# Shaping a minibinder against a Paenibacillus BRO family protein

A tryptophan stood out on one helix of the target, a BRO family protein from Paenibacillus, with a phenylalanine one turn away. Around this aromatic pair lay a surface of nonpolar side chains and scattered glutamates, against which a 74-residue helical minibinder was modelled. Every structure and binding verdict here came from computation, and none from experiment.

Target sequence: MKVINFGHEIRFVEKSPGEWWAVLSDLSTALGLVAKKIKQRLPKEVLSKHPLPTTGGIQEMLIVNEYGIYETVFESRKKEAKDFKRWVKQLIRELRQSTGLEGFQVFRMLDKNKTHPIRTQ

Starting binder: RKEKILKILEKMAKFLKKLIKESGGGGEEEENLVDSFFKKSMDRVEKEENPEEVVRPALSFLIRFFVFIISSSQ

The predicted pose of the binder on its target:
């Protein structure tokens, strides 16, 4: 497993190739949000804990998958985040025109690209 | 279908480059990363039978790089 500090303020974890998770507290702080409130609003499936080095040693940190990153960004009141949200909504409409996907399915694509059920019980 | 997907990828690249410039902190290195990723993505759309498999990683890159830019401008 790799831990990549993608920016100065936000820690990212690549749990498997192409599967990126962000530390929720870092993400929330950068976006002007309270991590505890965001945790309560997110589905359990987009949350996990991951050991990360801190000044006090290795500690379990709450991380969110890429779907959780989108949802967290959409909660921000920062101008850049609001502009991003508005722009992404337009992008989703264009994706539906070209692929027939619903807006929810576009976000579910981020959830499904690594964990789709290959076998049935 | 391919034309629409290529257009969407181009819009993603343009959005990120505009954000880099507006943040005041980005440079040629960040713009080159965006250009490199989306050039590869567009080449894959030309080759892939299922362009949707290109869009998924592009959405991942989009949000991660957006967050990177936002955090750097703080």
């Amino acid at each position: 497993m790799k831990v990549i500090n993608f920016g100065h303020e936000i820690r990212f974890v690549e749990k498997s190739p192409g599967e990126w998770w962000a530390v929720l507290s870092d993400l929330s702080t950068a976006l002007g949000l309270v991590a505890k409130k965001i945790k309560q609003r997110l589905p359990k499936e987009v949350l996990s804990k991951h050991p990360l080095p801190t000044t006090g040693g290795i500690q379990e940190m709450l991380i969110v998958n890429e779907y959780g990153i989108y949802e967290t960004v959409f909660e921000s009141r920062k101008k850049e985040a609001k502009d991003f949200k508005r722009w992404v909504k337009q992008l989703i409409r264009e994706l539906r025109q070209s692929t027939g996907l619903e807006g929810f399915q576009v976000f579910r694509m981020l959830d499904k690209n690594k964990t789709h059920p290959i076998r049935t019980q | 279908r391919k034309e629409k997907i290529l257009k969407i990828l181009e819009k993603m690249a343009k959005f990120l480059k505009k954000l880099i410039k507006e943040s005041g902190g980005g440079g040629e290195e960040e713009e080159n990363l965006v250009d490199s990723f989306f050039k590869k993505s567009m080449d894959r759309v030309e080759k892939e039978e299922n362009p949707e498999e290109v869009v998924r990683p592009a959405l991942s890159f989009l949000i991660r790089f957006f967050v990177f830019i936002i955090s750097s401008s703080q």

The binder's first helix ran along target residues Phe84 to Ser98. Its third helix reached from target Leu95, past the aromatic pair, to a patch formed by target Ile10, Phe12 and Leu27. A script chose the substitutions, always in the binder. Each mutant was built on, and compared with, the best design so far, called the incumbent.

## 1. Ser41Tyr/Glu53Ser

Ser41Tyr/Glu53Ser was inferior by the score, and the starting design stayed. Neither position, in the second and third helices respectively, held a steady target contact before or after. Elsewhere, binder Ile8 lost target Glu94, and the hydrogen bond from binder Ser60 to target Glu66 became a backbone one. These indirect changes did not clearly explain the loss.

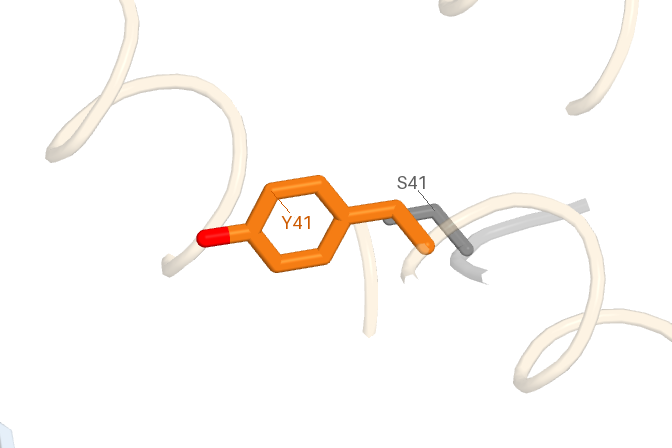
Ser41Tyr, with the old side chain gray and the new one orange; target residues, blue in close-ups, were too distant to draw. Only one of the repeated predictions is pictured each time, with dashes for its possible hydrogen bonds; a bond that most other predictions lack is treated as absent in the text.

## 2. Arg1Asn/Ile8Met

With Arg1Asn/Ile8Met, computed binding went down sharply. Binder Arg1 had only grazed target Ser98, whereas Ile8, in the first helix, had nestled against target Leu91, Glu94 and Leu95. The mutant could not be placed reliably, so a poor fit of the longer, more flexible methionine was only an inference.

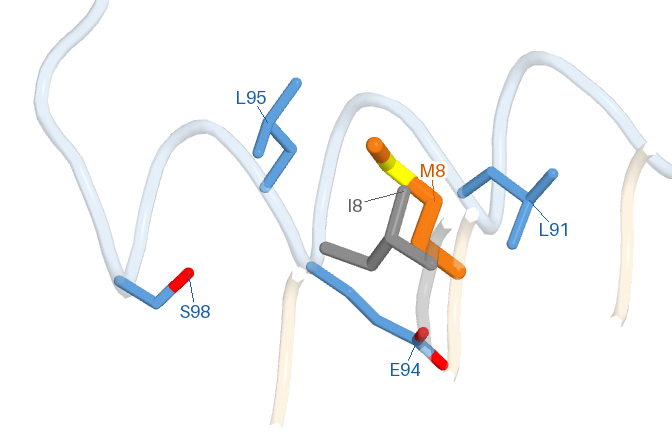
Ile8Met beside target Leu91, Glu94, Leu95 and Ser98.

## 3. Pro51Thr/Ile63Leu

Pro51Thr/Ile63Leu was expected to help and became the incumbent. In the third helix, Leu63 kept isoleucine's contacts with target Ile69, Tyr70 and Phe84, while trading Val73 for Glu66. Binder Thr51 brushed target Thr99, where proline had no steady partner, and binder Leu59 lost its backbone hydrogen bond to target Tyr70. Leucine's different branching may have fitted better, but either substitution could have supplied the gain.

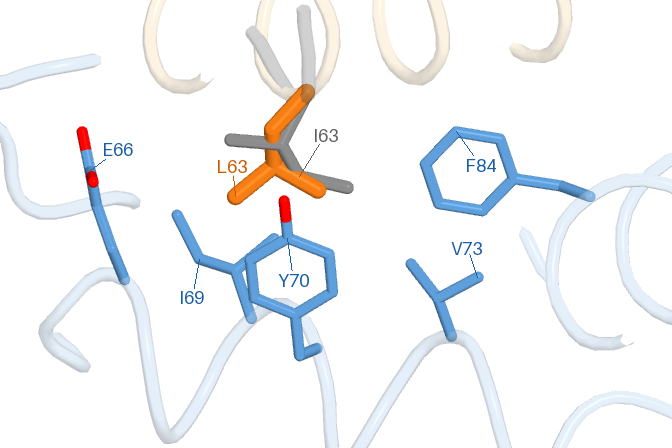
Ile63Leu among target Glu66, Ile69, Tyr70, Val73 and Phe84.

## 4. Leu62Glu/Leu63Tyr

Leu62Glu/Leu63Tyr was far inferior by the score and gave no trustworthy model of the complex. Binder Leu62 had rested on target Phe84 and Trp87, with Leu63 sharing Phe84. Burying a carboxylate against aromatic rings is costly, and tyrosine may have crowded the neighbouring site.

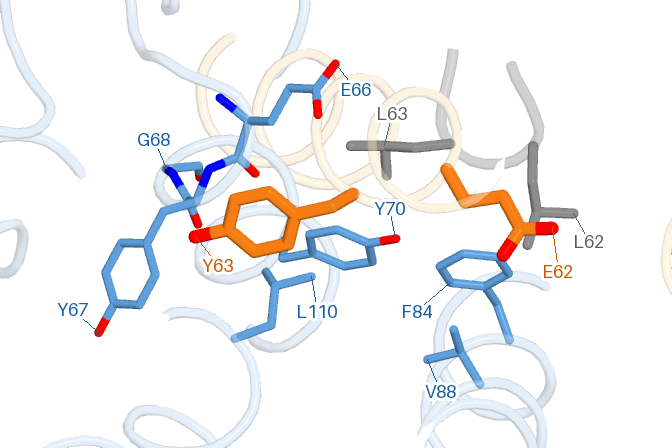
Leu62Glu/Leu63Tyr laid onto the earlier design's pose, near target Glu66, Tyr70, Phe84 and Val88.

## 5. Ile8Gln/Glu52Phe/Val67Met

Computed binding fell steeply for Ile8Gln/Glu52Phe/Val67Met. Binder Ile8 had lain against target Leu91 and Leu95, Glu52 against target Phe104, and Val67 against target Ile10, Phe12 and Leu27. A polar amide among leucines was one plausible problem, but three simultaneous changes and an uncertain placement left the cause open.

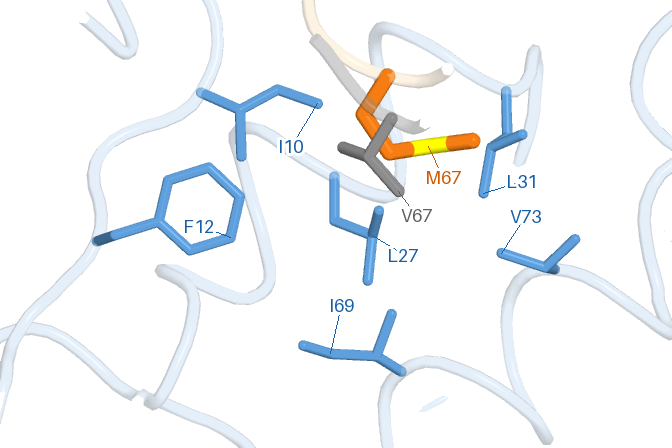
Val67Met with target Ile10, Phe12, Leu27 and their neighbours.

## 6. Leu33Arg/Phe68Thr

Leu33Arg/Phe68Thr was superior by the score, and both substitutions were carried forward. Binder Phe68 had leaned on target Phe6 and Gly7, while the smaller threonine only skimmed target Ile10 and Phe12. Position 33, in the second helix, had no steady partner either way, and binder Met12 lost target Trp87. The contacts did not explain the gain, though they suggested that the ring at 68 was dispensable.

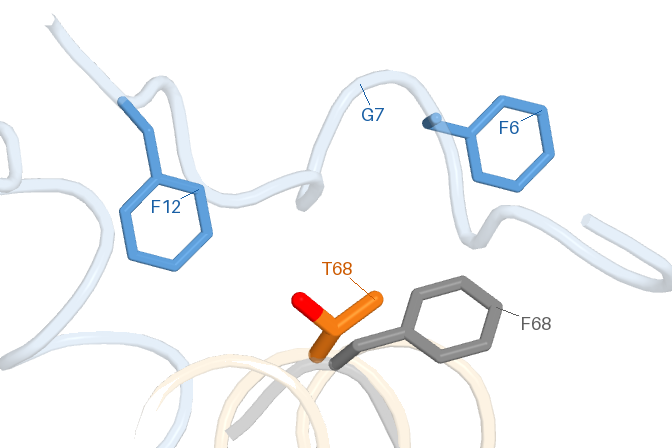
Phe68Thr near target Phe6, Gly7 and Phe12.

## 7. Phe15Tyr/Ile70Lys

Phe15Tyr/Ile70Lys was expected to hurt badly. In the first helix, Tyr15 retained phenylalanine's contacts with target Phe84 and Trp87. Binder Ile70 had lain against target Glu80, but lysine formed no salt bridge there and merely grazed target Phe6. The binder shifted, and its Leu59 and Ser71 lost target Leu95 and Ile10, respectively. Lysine seemed the likelier cause, since the aromatic contacts survived.

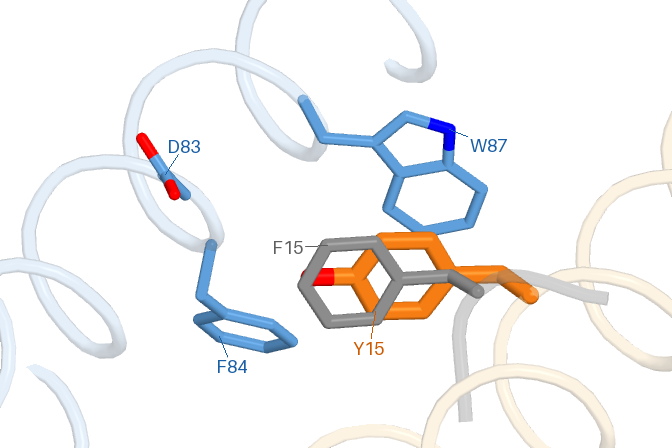
Phe15Tyr beside target Asp83, Phe84 and Trp87.

## 8. Leu63Pro/Gln74Asn

Leu63Pro/Gln74Asn left computed binding about level, so the incumbent stayed. Pro63 kept target Ile69 and Tyr70 but lost Glu66 and Phe84, and the binder's terminal Asn74 lacked glutamine's hydrogen bond to the backbone of target Ala30. Binder Leu59 gained a backbone hydrogen bond to target Tyr70 and a contact with target Phe107, perhaps compensating. The tolerance was surprising, because proline usually disrupts helices.

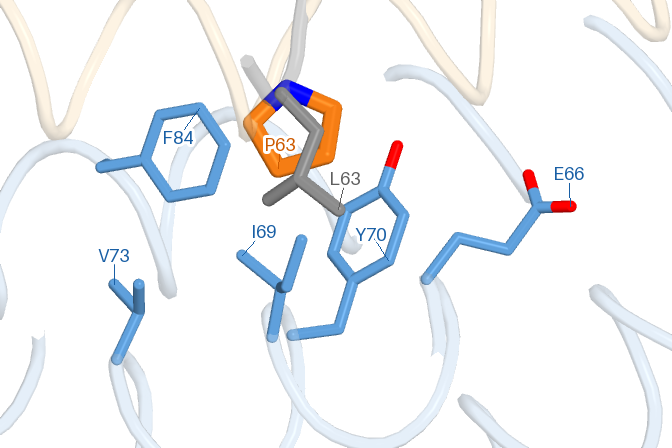
Leu63Pro among target Glu66, Ile69, Tyr70, Val73 and Phe84.

## 9. Lys21Glu/Val67Leu

By the score, Lys21Glu/Val67Leu was roughly equal to the incumbent and was not kept. Binder position 21 had no steady contact with either charge. Leu67 met target Ile10, Phe12 and Leu27 just as valine had, suggesting room for a slightly larger branched hydrocarbon.

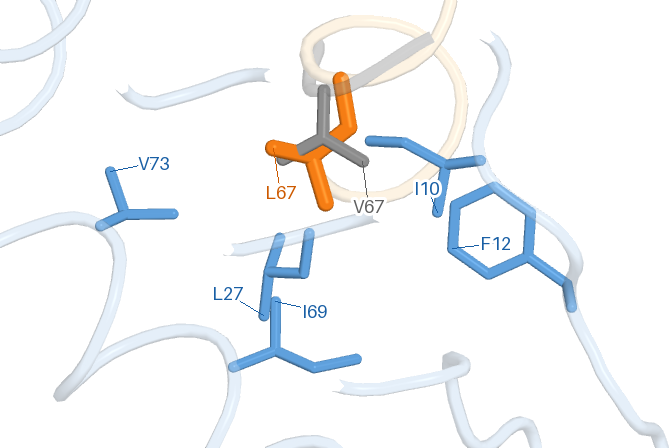
Val67Leu with target Ile10, Phe12, Leu27, Ile69 and Val73.

## 10. Ile8Met/Arg64Glu

Ile8Met/Arg64Glu sent computed binding far down, leaving no dependable bound arrangement. Binder Arg64 had lain against target Phe12 and Trp20. Aromatic faces suit arginine's flat, positive end much better than a short, negative glutamate. However, methionine again replaced Ile8 beside the target's leucines, so the charge reversal could not take sole blame.

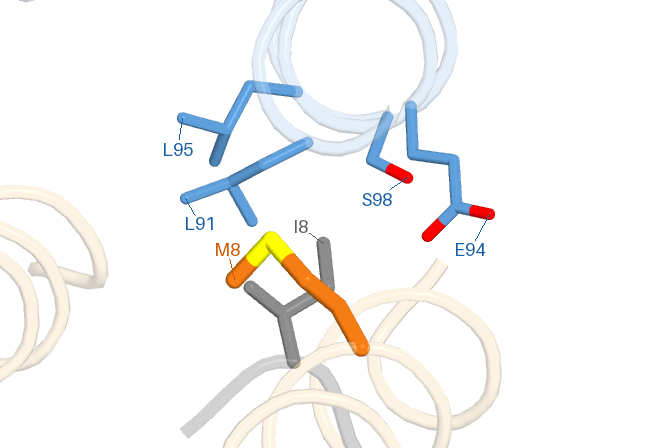
Ile8Met near target Leu91, Glu94, Leu95 and Ser98.

## 11. Leu19Phe/Leu63Tyr/Ser71Glu

Leu19Phe/Leu63Tyr/Ser71Glu was expected to hurt severely, and its position on the target was unresolved. Binder Leu19 had only brushed target Glu80, while Ser71 had touched target Ile10, an unpromising neighbour for a charge. A second large loss involving Tyr63 was consistent with limited room beside target Ile69 and Tyr70, without proving it.

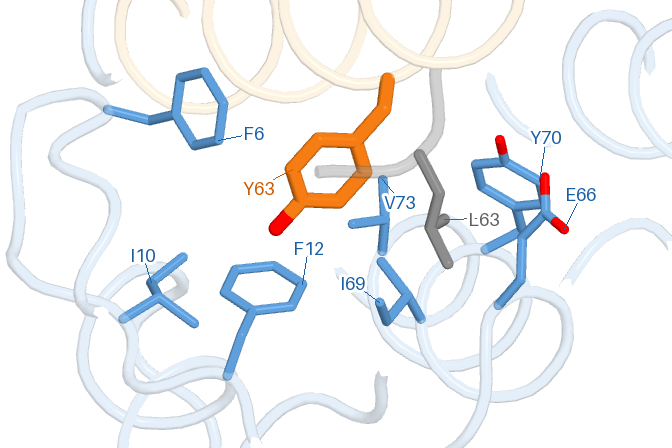
Leu63Tyr among target residues including Phe12, Glu66, Ile69 and Tyr70.

## 12. Glu52Ile/Val67Glu

The score rated Glu52Ile/Val67Glu far inferior, and no credible complex emerged. Binder Glu52 had contacted target Leu101 and Phe104. Its replacement may have mattered, but the simpler inference was that Glu67 had to shed water to enter the target's nonpolar Ile10, Phe12 and Leu27 patch.

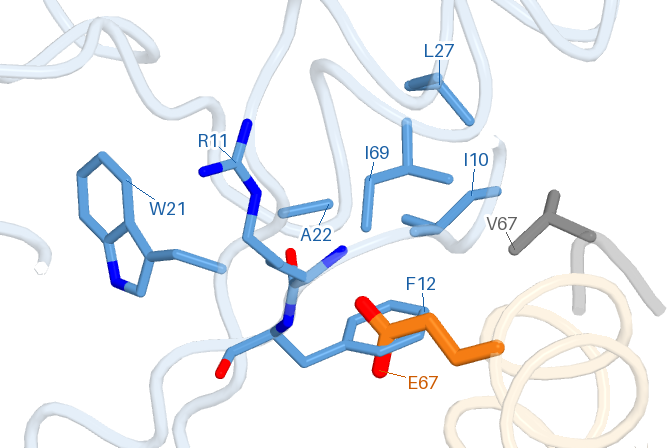
Val67Glu laid onto the earlier design's pose, near target Ile10, Phe12, Leu27 and Ile69.

## 13. Ser60Pro/Arg64Phe

Computed binding dropped heavily with Ser60Pro/Arg64Phe, and the binder could not be positioned with confidence. Ser60 had formed a hydrogen bond to target Glu66; proline removed its hydroxyl and may have distorted the third helix. Phe64 offered target Phe12 and Trp20 a ring, but lacked arginine's charge and flexibility. Either change could have been responsible.

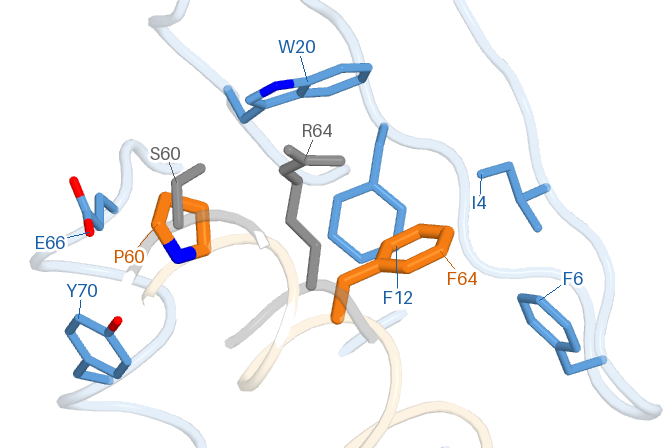
Ser60Pro/Arg64Phe with target residues including Phe12, Trp20, Glu66 and Tyr70.

## 14. Ile8Phe/Phe15Met

Ile8Phe/Phe15Met was greatly inferior by the score, with no reliable contacts to inspect. It added bulk beside target Leu91 and Leu95 and removed the ring facing target Phe84 and Trp87. Methionine, glutamine and phenylalanine at binder position 8 had now all accompanied large losses, suggesting a preference for isoleucine's shape, although none was tested alone.

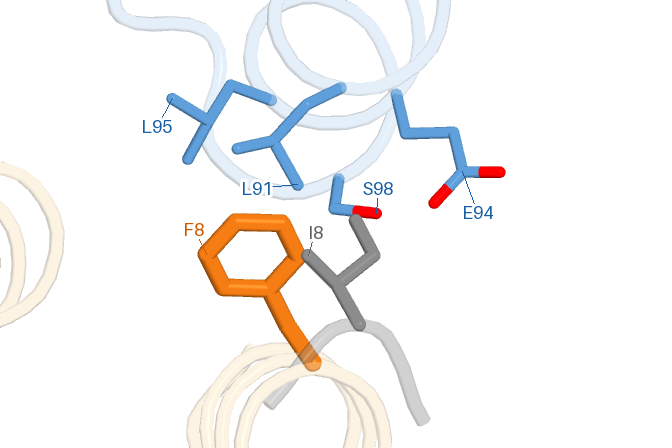
Ile8Phe beside target Leu91, Glu94, Leu95 and Ser98.

## 15. Lys4Glu/Phe15Tyr/Ala58Ser

With Lys4Glu/Phe15Tyr/Ala58Ser, computed binding went up, giving a new incumbent. In the first helix, Glu4 kept lysine's contact with target Ser98 and added a hydrogen bond to it, as carboxylates readily do. Binder Tyr15 stayed on target Phe84 and Trp87, while position 58 still had no steady partner. Binder Arg33 and Phe65 also gained target Phe6. No single substitution could be credited, but the tolerance of Tyr15 pointed further toward Lys70 as the trouble in mutant 7.

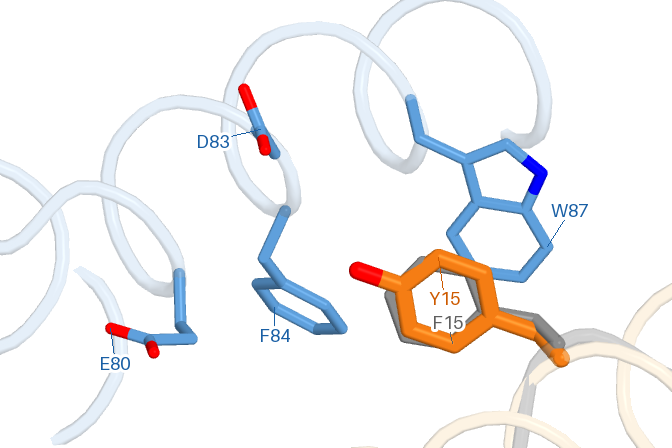
Phe15Tyr with target Glu80, Asp83, Phe84 and Trp87.

## 16. Ser71Ala/Ser72Ala

Ser71Ala/Ser72Ala was expected to help and was carried forward. At the end of the third helix, Ser71 had touched target Glu9, Ile10 and Ala30, whereas alanine kept only Ile10. Position 72 traded a faint contact with target Glu9 for faint ones with Ile4 and Asn5. Binder Phe66 gained target Val73, while binder Arg33 and Ile70 lost target Phe6 and Leu31, respectively. Alanine may have steadied the helix and suited its nonpolar neighbour.

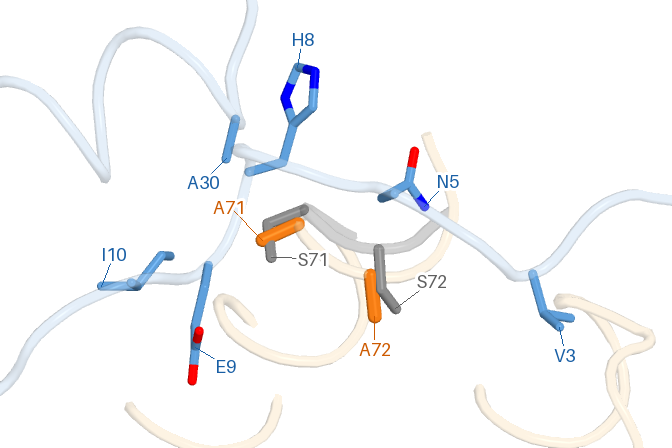
Ser71Ala/Ser72Ala near target Asn5, Glu9, Ile10 and Ala30.

## 17. Ile5Leu/Gln74Asn

Ile5Leu/Gln74Asn made no appreciable difference to computed binding and was not adopted. Binder Ile5 had rested on target Thr99, while leucine only skimmed it and target Leu95. Asn74 this time kept the hydrogen bond to the backbone of target Ala30 and added one to target Lys78. Binder Thr51 gained target Thr99, but Glu4 lost its hydrogen bond to target Ser98, so gains and losses may have cancelled.

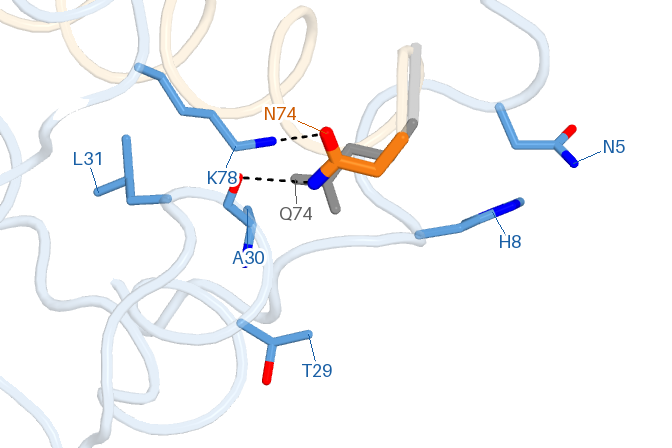
Gln74Asn near target Thr29, Ala30, Leu31 and Lys78.

## The final design and what the target wanted

Mutant 16 was the best overall, far superior to the start by the score and with a confidently predicted interface. It carried Lys4Glu/Phe15Tyr/Leu33Arg/Pro51Thr/Ala58Ser/Ile63Leu/Phe68Thr/Ser71Ala/Ser72Ala.

Final binder: RKEEILKILEKMAKYLKKLIKESGGGGEEEENRVDSFFKKSMDRVEKEENTEEVVRPSLSFLLRFFVTIIAASQ

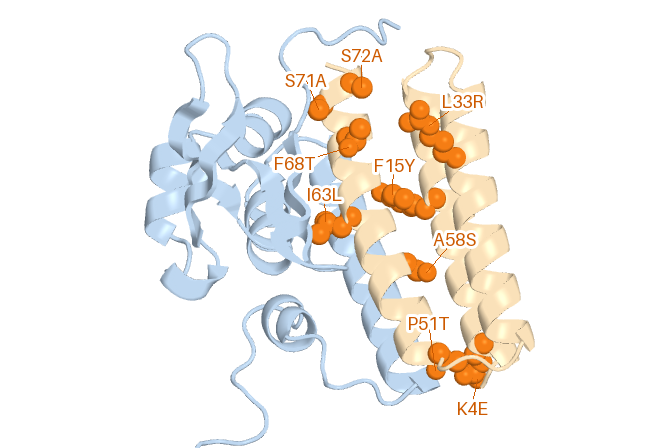
The final complex, with the target pale blue, the binder pale orange and side chains that differ from the start as orange spheres.

The predictions favored a largely nonpolar face built from two helices. On the first, this meant Ile8 against target Leu91 and Leu95, and phenylalanine or tyrosine at 15 against target Phe84 and Trp87. On the third, it meant Leu62 on that same aromatic pair, a modest nonpolar residue such as leucine at 63 beside target Ile69 and Tyr70, and valine or leucine at 67 on target Ile10, Phe12 and Leu27. Binder Val55, Leu59 and Phe66 completed the face but were never varied. Small residues suited positions 68, 71 and 72.

Around this core, the best model placed binder Arg64 on target Phe12 and Trp20, and binder Lys11 in a salt bridge with target Glu94. Binder Glu4, Ser60 and Gln74 formed hydrogen bonds to target Ser98, Glu66 and the Ala30 backbone, respectively.

Because every mutant combined substitutions, the warnings remained inferences. The predictions favored keeping Ile8, Ser60 and Arg64, and avoiding glutamate at 62 or 67, tyrosine at 63 and lysine at 70.